Scientist: The target is bacterial integration host factor subunit beta: MSTTKSDLINKLADNYPNFLRKDLNKLVDIFLNELKTSLKRKERVELRDIFSLEPRLNKARYARNPKTNEKVFVKEKHSVLFKCSKIWLKRINEDI

The starting minibinder is: GLLSAAELAERERNMKQSKAAAKLMEMLREQADDEPWEVENGEYVDDEDESSPYPRYPLSIAKLAEIAARNGIPDAYAPLAGIFDLMEEMVRNQ

Backbone model:
């Protein structure tokens, strides 16, 4: 079973045969680790002309189930907001 | 009623952005699992959000290449840029 990361590394190896596969894997890890560490520091990491990632904290709260009207505790949740740059958005969508 | 051509095109554009976000989040989850930060799904947001309460960390392909060189992989700008070209292809061809 292939994963998104392994598929990416396979494609990189096909396109950059002068790099060892283990080195290409390390490049992907460096990229992903920079994103992860920035998010852990509560920063908005921005790759110019590509995308940005922003941490999002959904604070704990009480809500009501609209069907039963019962009070439900919703725990604190961390997520990540992804936003494409205008340039990369056009490339992904082929700007039709 | 049926969706207009403009509404269908917008729906398709949003779907491709969501696919890009999902692929990135999948790779972040696949990274070594010592993560205290729980990331279940990447959320695409449209471009309405003009401000952020978080400090900006400007990253670049050149910065990644510098880090790669310090880690024993010189001349890595091209394959690092290639990550994003290939992500674009992977999203576009689905």

Colleague: All structures and outcomes here are computed predictions, and none has been confirmed by experiment.

Scientist: What does Gln31Asn+Arg92Gln do to the binder?

Colleague: It ranks about the same as the start, which stays the best design so far. In helix 1, Asn31 trades contact with target Leu32 for hydrogen bonds to Lys5, Asp29 and Lys36. In helix 4, uncharged Gln92 loses the salt bridge to target Glu94, so gains and losses may cancel.

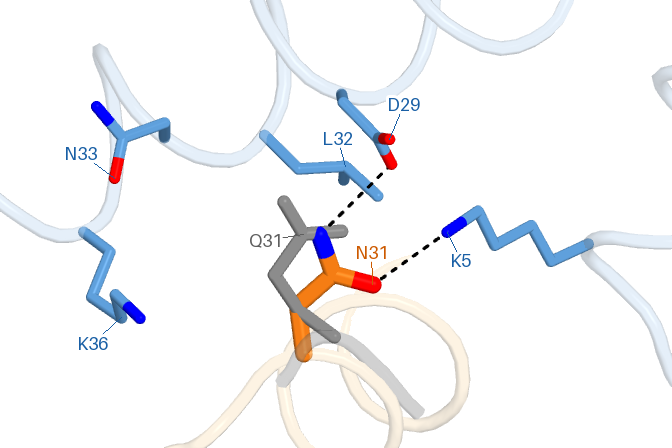
Gln31Asn near target Lys5, Asp29 and Lys36, with the old side chain gray, the new orange and target residues blue. Only one of the repeated predictions is pictured each time, with dashes for its possible hydrogen bonds; the text goes by what most predictions agree on, which may be fewer bonds.

Scientist: And Leu28Met+Ile83Thr?

Colleague: Predicted binding is essentially unchanged. Met28 in helix 1 keeps target Leu35 and Lys36 but leaves Leu32. The smaller, polar Thr83 in helix 4 gives up target Leu12, Val28 and Phe31 and meets Leu8 instead.

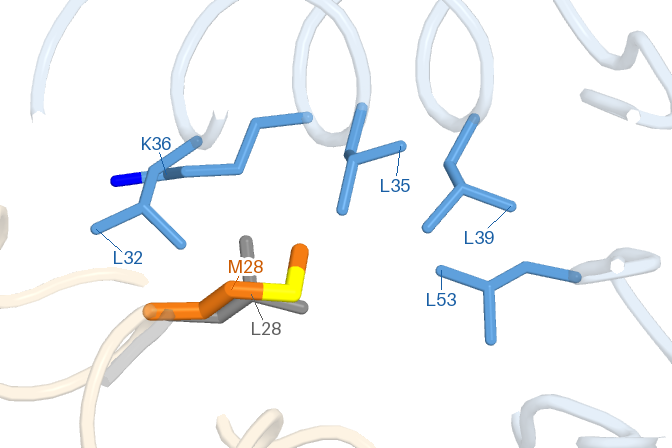
Leu28Met beside target Leu32, Leu35 and Lys36.

Scientist: What about Tyr57Arg+Met90Phe?

Colleague: The mutant performs comparably in silico. Arg57 preserves strand 2's backbone pairing with target Arg44 and Glu46, and turns a hydrogen bond to Glu34 into a salt bridge. Phe90 in helix 4 loses methionine's contacts with target Leu8 and Lys11.

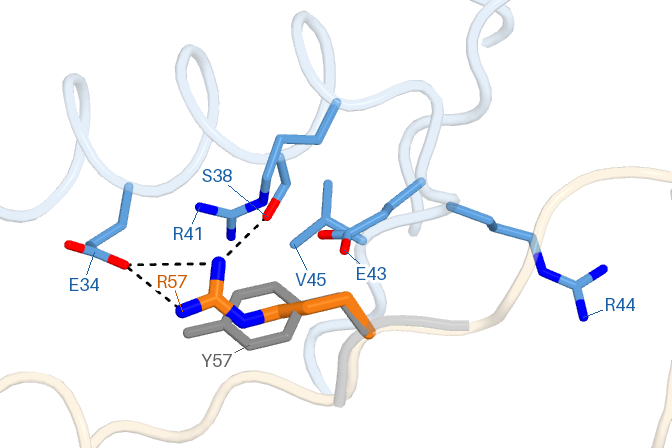
Tyr57Arg with target Glu34, Ser38 and Val45.

Scientist: How does Pro79Asp+Leu80Arg fare?

Colleague: It is predicted to bind far worse. In helix 4, Pro79 nestles among target Tyr16, Phe19, Leu24 and Leu27, while Leu80 also touches Leu27. Neither replacement holds a contact, and binder Ala78 loses its backbone hydrogen bond to target Tyr16. Charges probably suit this greasy patch poorly, though neither edit can be blamed alone.

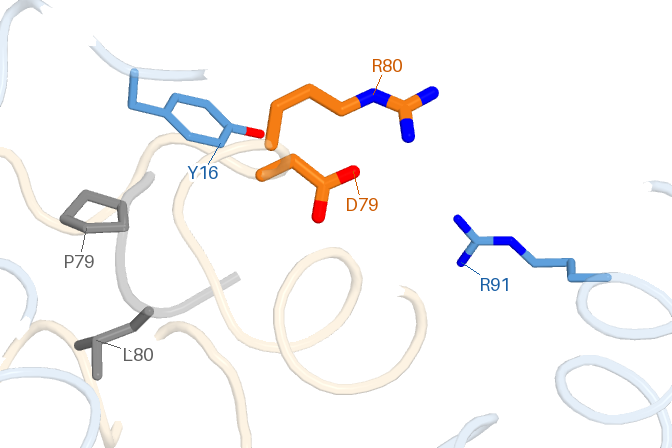
Pro79Asp+Leu80Arg with target Tyr16 and Arg91, the old binder overlaid on the new pose.

Scientist: And Gln31Asn+Ile73Val?

Colleague: This ranks level with the start. Asn31 again hydrogen-bonds to target Lys5, Asp29 and Lys36. The shorter Val73, in a loop, retains target Phe19, Asp23 and Leu27 but no longer reaches Lys26.

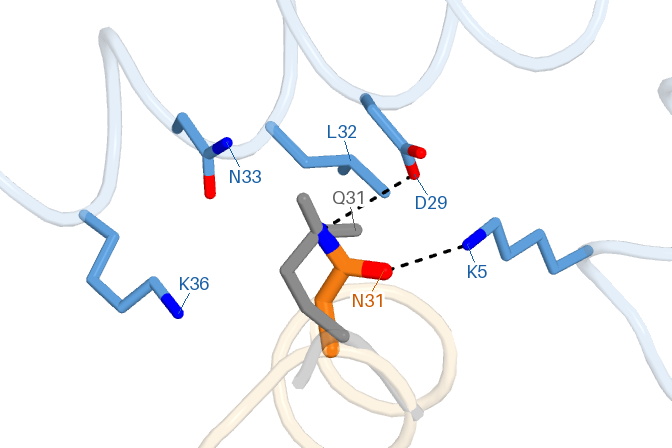
Gln31Asn among target Lys5, Asp29, Leu32 and Lys36.

Scientist: What happens with Glu26His+Glu30Tyr?

Colleague: The ranking hardly moves. In helix 1, His26 shifts its hydrogen bond from target Thr4 to Ser2, and Tyr30 loses touch with Thr3. Contacts at this end of the target seem adaptable.

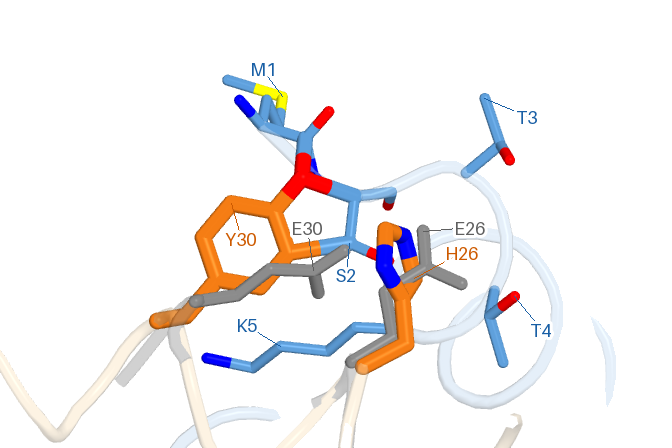
Glu26His+Glu30Tyr near target Ser2, Thr3 and Thr4.

Scientist: How about Arg13Phe+Gln17Leu?

Colleague: It is predicted to bind about as well. Both sit in helix 1. Phe13 rests against target Asn93 as arginine did, while Leu17 keeps Cys84 and adds Leu89, a nonpolar contact that brings no evident benefit here.

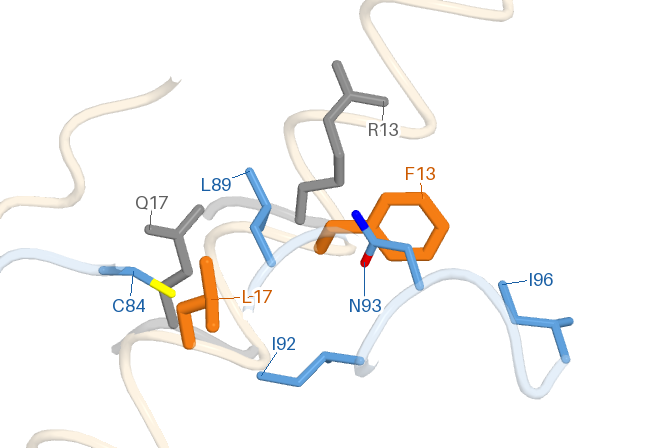
Arg13Phe+Gln17Leu with target Cys84, Leu89 and Asn93.

Scientist: And the loop edits Ala32Gln+Gly42Ser?

Colleague: No real difference emerges in silico. Gln32 only grazes target Lys36, like the alanine. Ser42 reaches target Lys83, where glycine had no lasting contact.

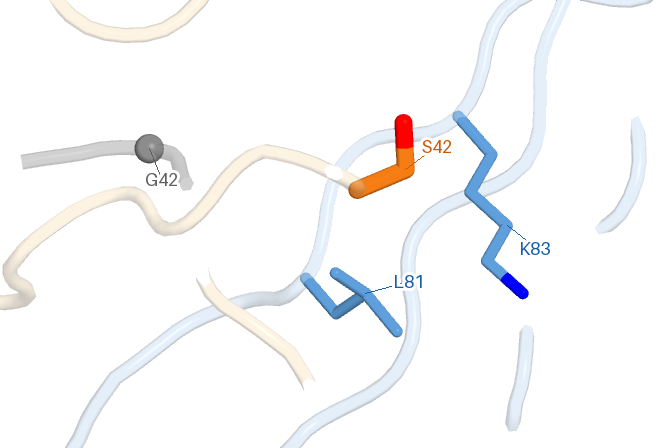
Gly42Ser near target Leu81 and Lys83, the old binder overlaid on the new pose.

Scientist: What of Ala32Glu+Ser52Tyr?

Colleague: That mutant ranks much like the start. Despite its opposite charge, Glu32 merely brushes target Lys36. Loop residue Tyr52 leans against target Glu54, replacing serine's hydrogen bond.

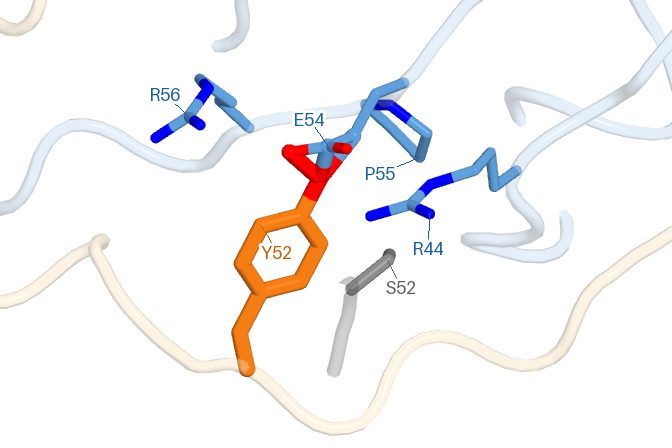
Ser52Tyr near target Arg44 and Glu54, the old binder overlaid on the new pose.

Scientist: And Glu26Gln+Asn71Asp?

Colleague: Predicted binding holds steady. Gln26 keeps the hydrogen bond to target Thr4, which apparently needs no charge. Asp71 in helix 3 stays against target Lys26, but loses the backbone hydrogen bond and forms no salt bridge.

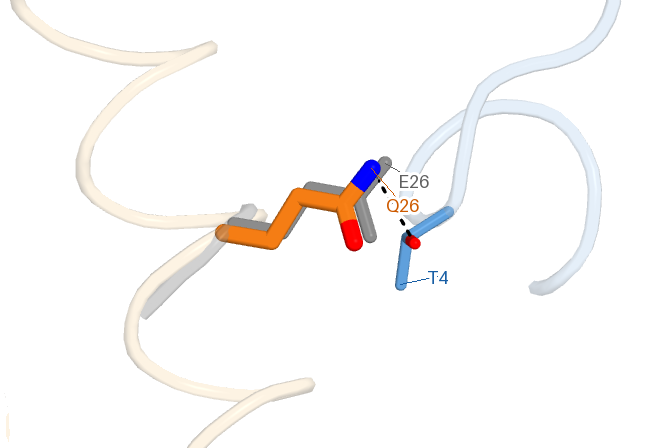
Glu26Gln beside target Thr4.

Scientist: What does Leu64Ile+Arg92Met do?

Colleague: It ranks alongside the start, still the best design so far. Ile64 in helix 3 keeps target Phe31 but loses Ile30 and Glu34. Met92 touches target Glu94 without a salt bridge. Together with Gln92, that suggests the bridge is dispensable.

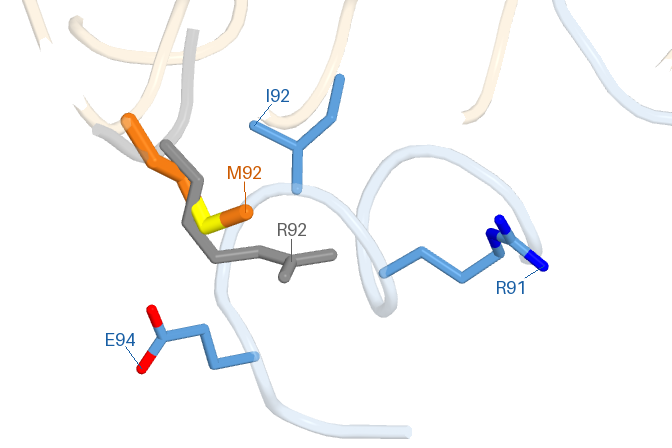
Arg92Met with target Arg91, Ile92 and Glu94.

Scientist: How does Lys16Arg+Val45Ile compare?

Colleague: It outperforms the start in silico and becomes the best design so far. In helix 1, Lys16 lay against target Ile92 and Asn93. Arg16 hydrogen-bonds to the Ile92 backbone, forms a salt bridge with Asp95 and touches Ile96. In a loop, Val45 only skimmed target Lys83, whereas Ile45 settles against Lys83 and Cys84. Arginine's broad charged group and isoleucine's extra carbon could both help.

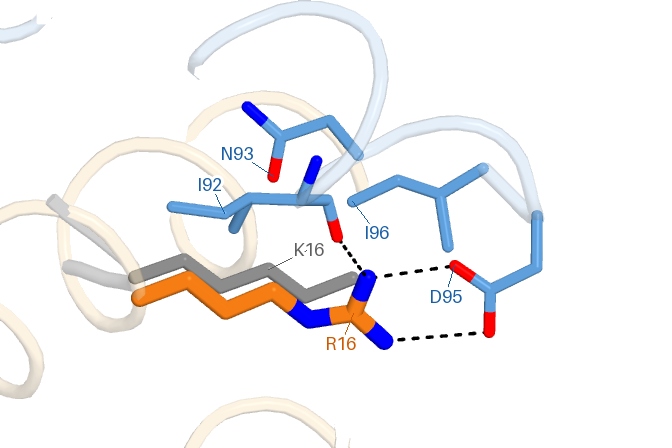
Lys16Arg with target Ile92, Asn93, Asp95 and Ile96.

Scientist: From there, what about Ile45Glu+Glu88Tyr?

Colleague: It ranks worse and is not kept. Glu45 loses target Cys84 and scarcely meets Lys83. Tyr88 in helix 4 touches target Arg91 and Ile92, but forfeits the salt bridge to Arg91 and hydrogen bond to Trp88. The cost may come from lost nonpolar contact, lost charge pairing or both.

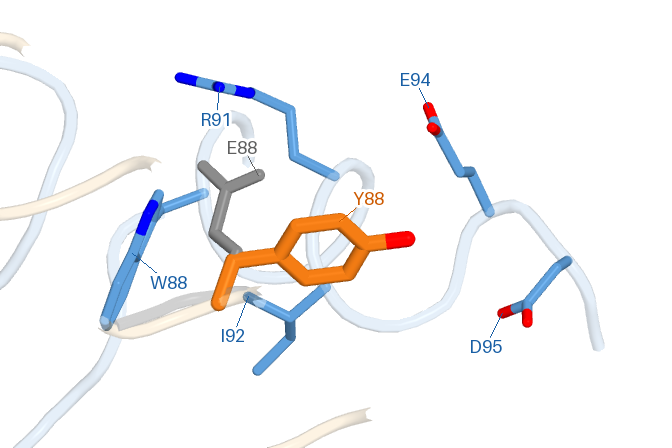
Glu88Tyr with target Trp88, Arg91 and Ile92.

Scientist: And Ala20Tyr+Leu24Val?

Colleague: This matches the best design so far in silico, without replacing it. In helix 1, Val24 keeps target Phe51 and Phe82 but loses Phe31, Leu35 and Leu53. The bulkier Tyr20 reaches target Phe51 and hydrogen-bonds to Trp88, perhaps compensating.

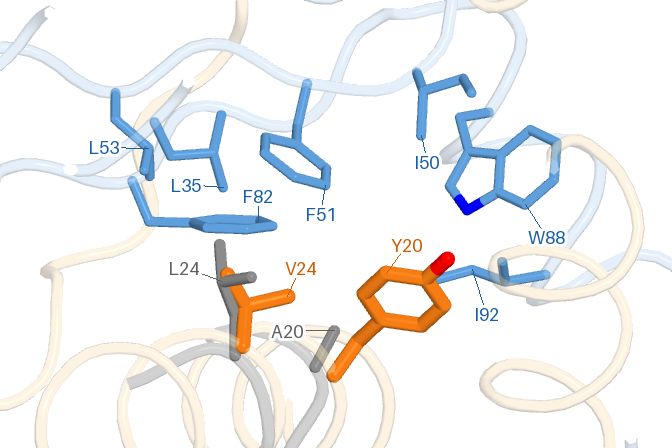
Ala20Tyr+Leu24Val among target Leu35, Phe51, Phe82 and Trp88.

Scientist: What about Glu38Gln+Glu40Asp?

Colleague: Its rank is about unchanged, so it is not carried forward. In strand 1, Glu38 touched target Lys77 and paired with the Val80 backbone, while Glu40 hydrogen-bonded to Ser79. Neither replacement keeps a stable contact, and the contacts don't explain why that costs so little.

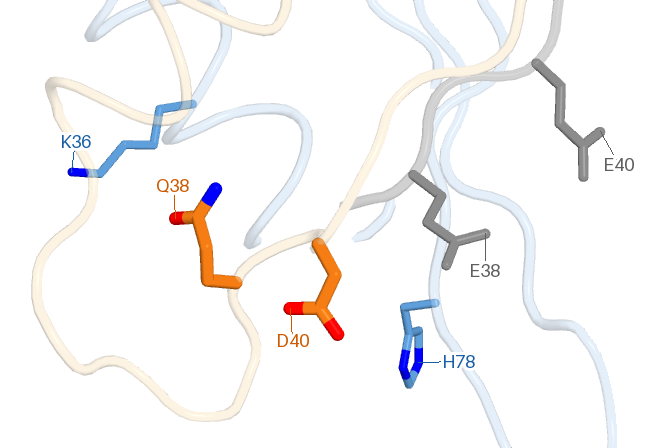
Glu38Gln+Glu40Asp near target Lys36 and His78, the old binder overlaid on the new pose.

Scientist: And Lys23Leu+Asn41Val?

Colleague: This mutant is predicted to bind better and is kept. Leu23 in helix 1 has less contact with target Thr4 than lysine did. Val41 in strand 1 just grazes target Leu81 and Phe82, where asparagine had no steady partner. Such light contacts explain little. Valine favors strands, so it might steady the pairing with the target, but its effect isn't isolated.

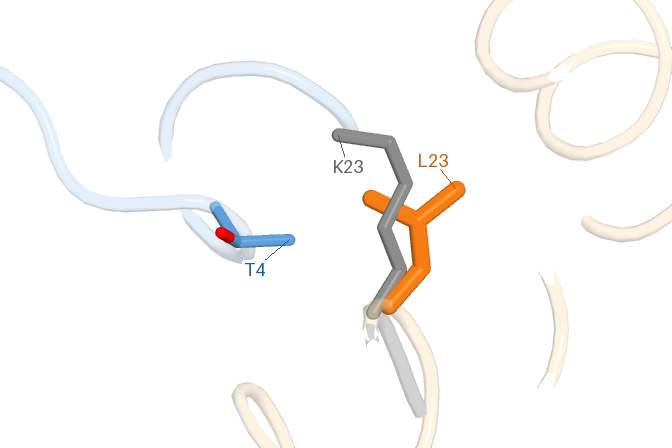
Lys23Leu beside target Thr4.

Scientist: Which design is best overall?

Colleague: The one carrying Lys16Arg+Lys23Leu+Asn41Val+Val45Ile, which ranks far better than the start and has a confidently predicted interface: GLLSAAELAERERNMRQSKAAALLMEMLREQADDEPWEVEVGEYIDDEDESSPYPRYPLSIAKLAEIAARNGIPDAYAPLAGIFDLMEEMVRNQ

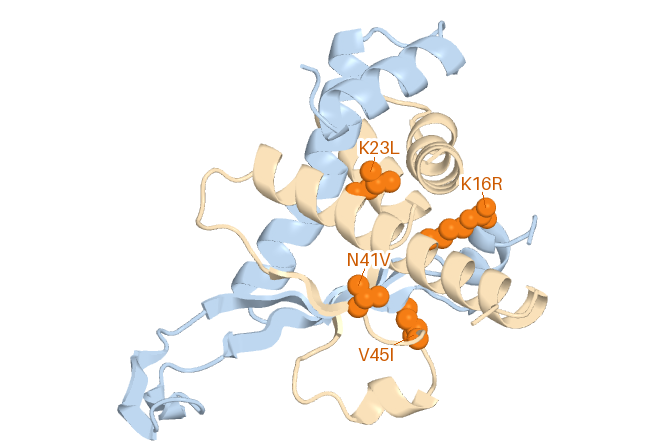
The final complex, with the target pale blue, the binder pale orange and side chains that differ from the start as orange spheres.

Scientist: What does this target want from a binder?

Colleague: The predictions favor nonpolar side chains over its hydrophobic surfaces. Binder Pro79 and Leu80 cover the patch around target Leu27, while binder Leu24, Ile83 and Phe84 gather around target Phe31, where some trimming is tolerated. Binder residues 38 to 45 make backbone bonds along target His78 to Cys84, and residues 55 to 59 do so along target Arg44 to Arg48.

The favored pairs are arginine at binder position 16, reaching target Asp95, with isoleucine at 45, and leucine at 23 with valine at 41. Glutamate at 88 seems worth keeping opposite target Arg91, while binder positions 26, 31, 32 and 92 look permissive. Avoid combining glutamate at 45 with tyrosine at 88 and, above all, charging positions 79 and 80 together.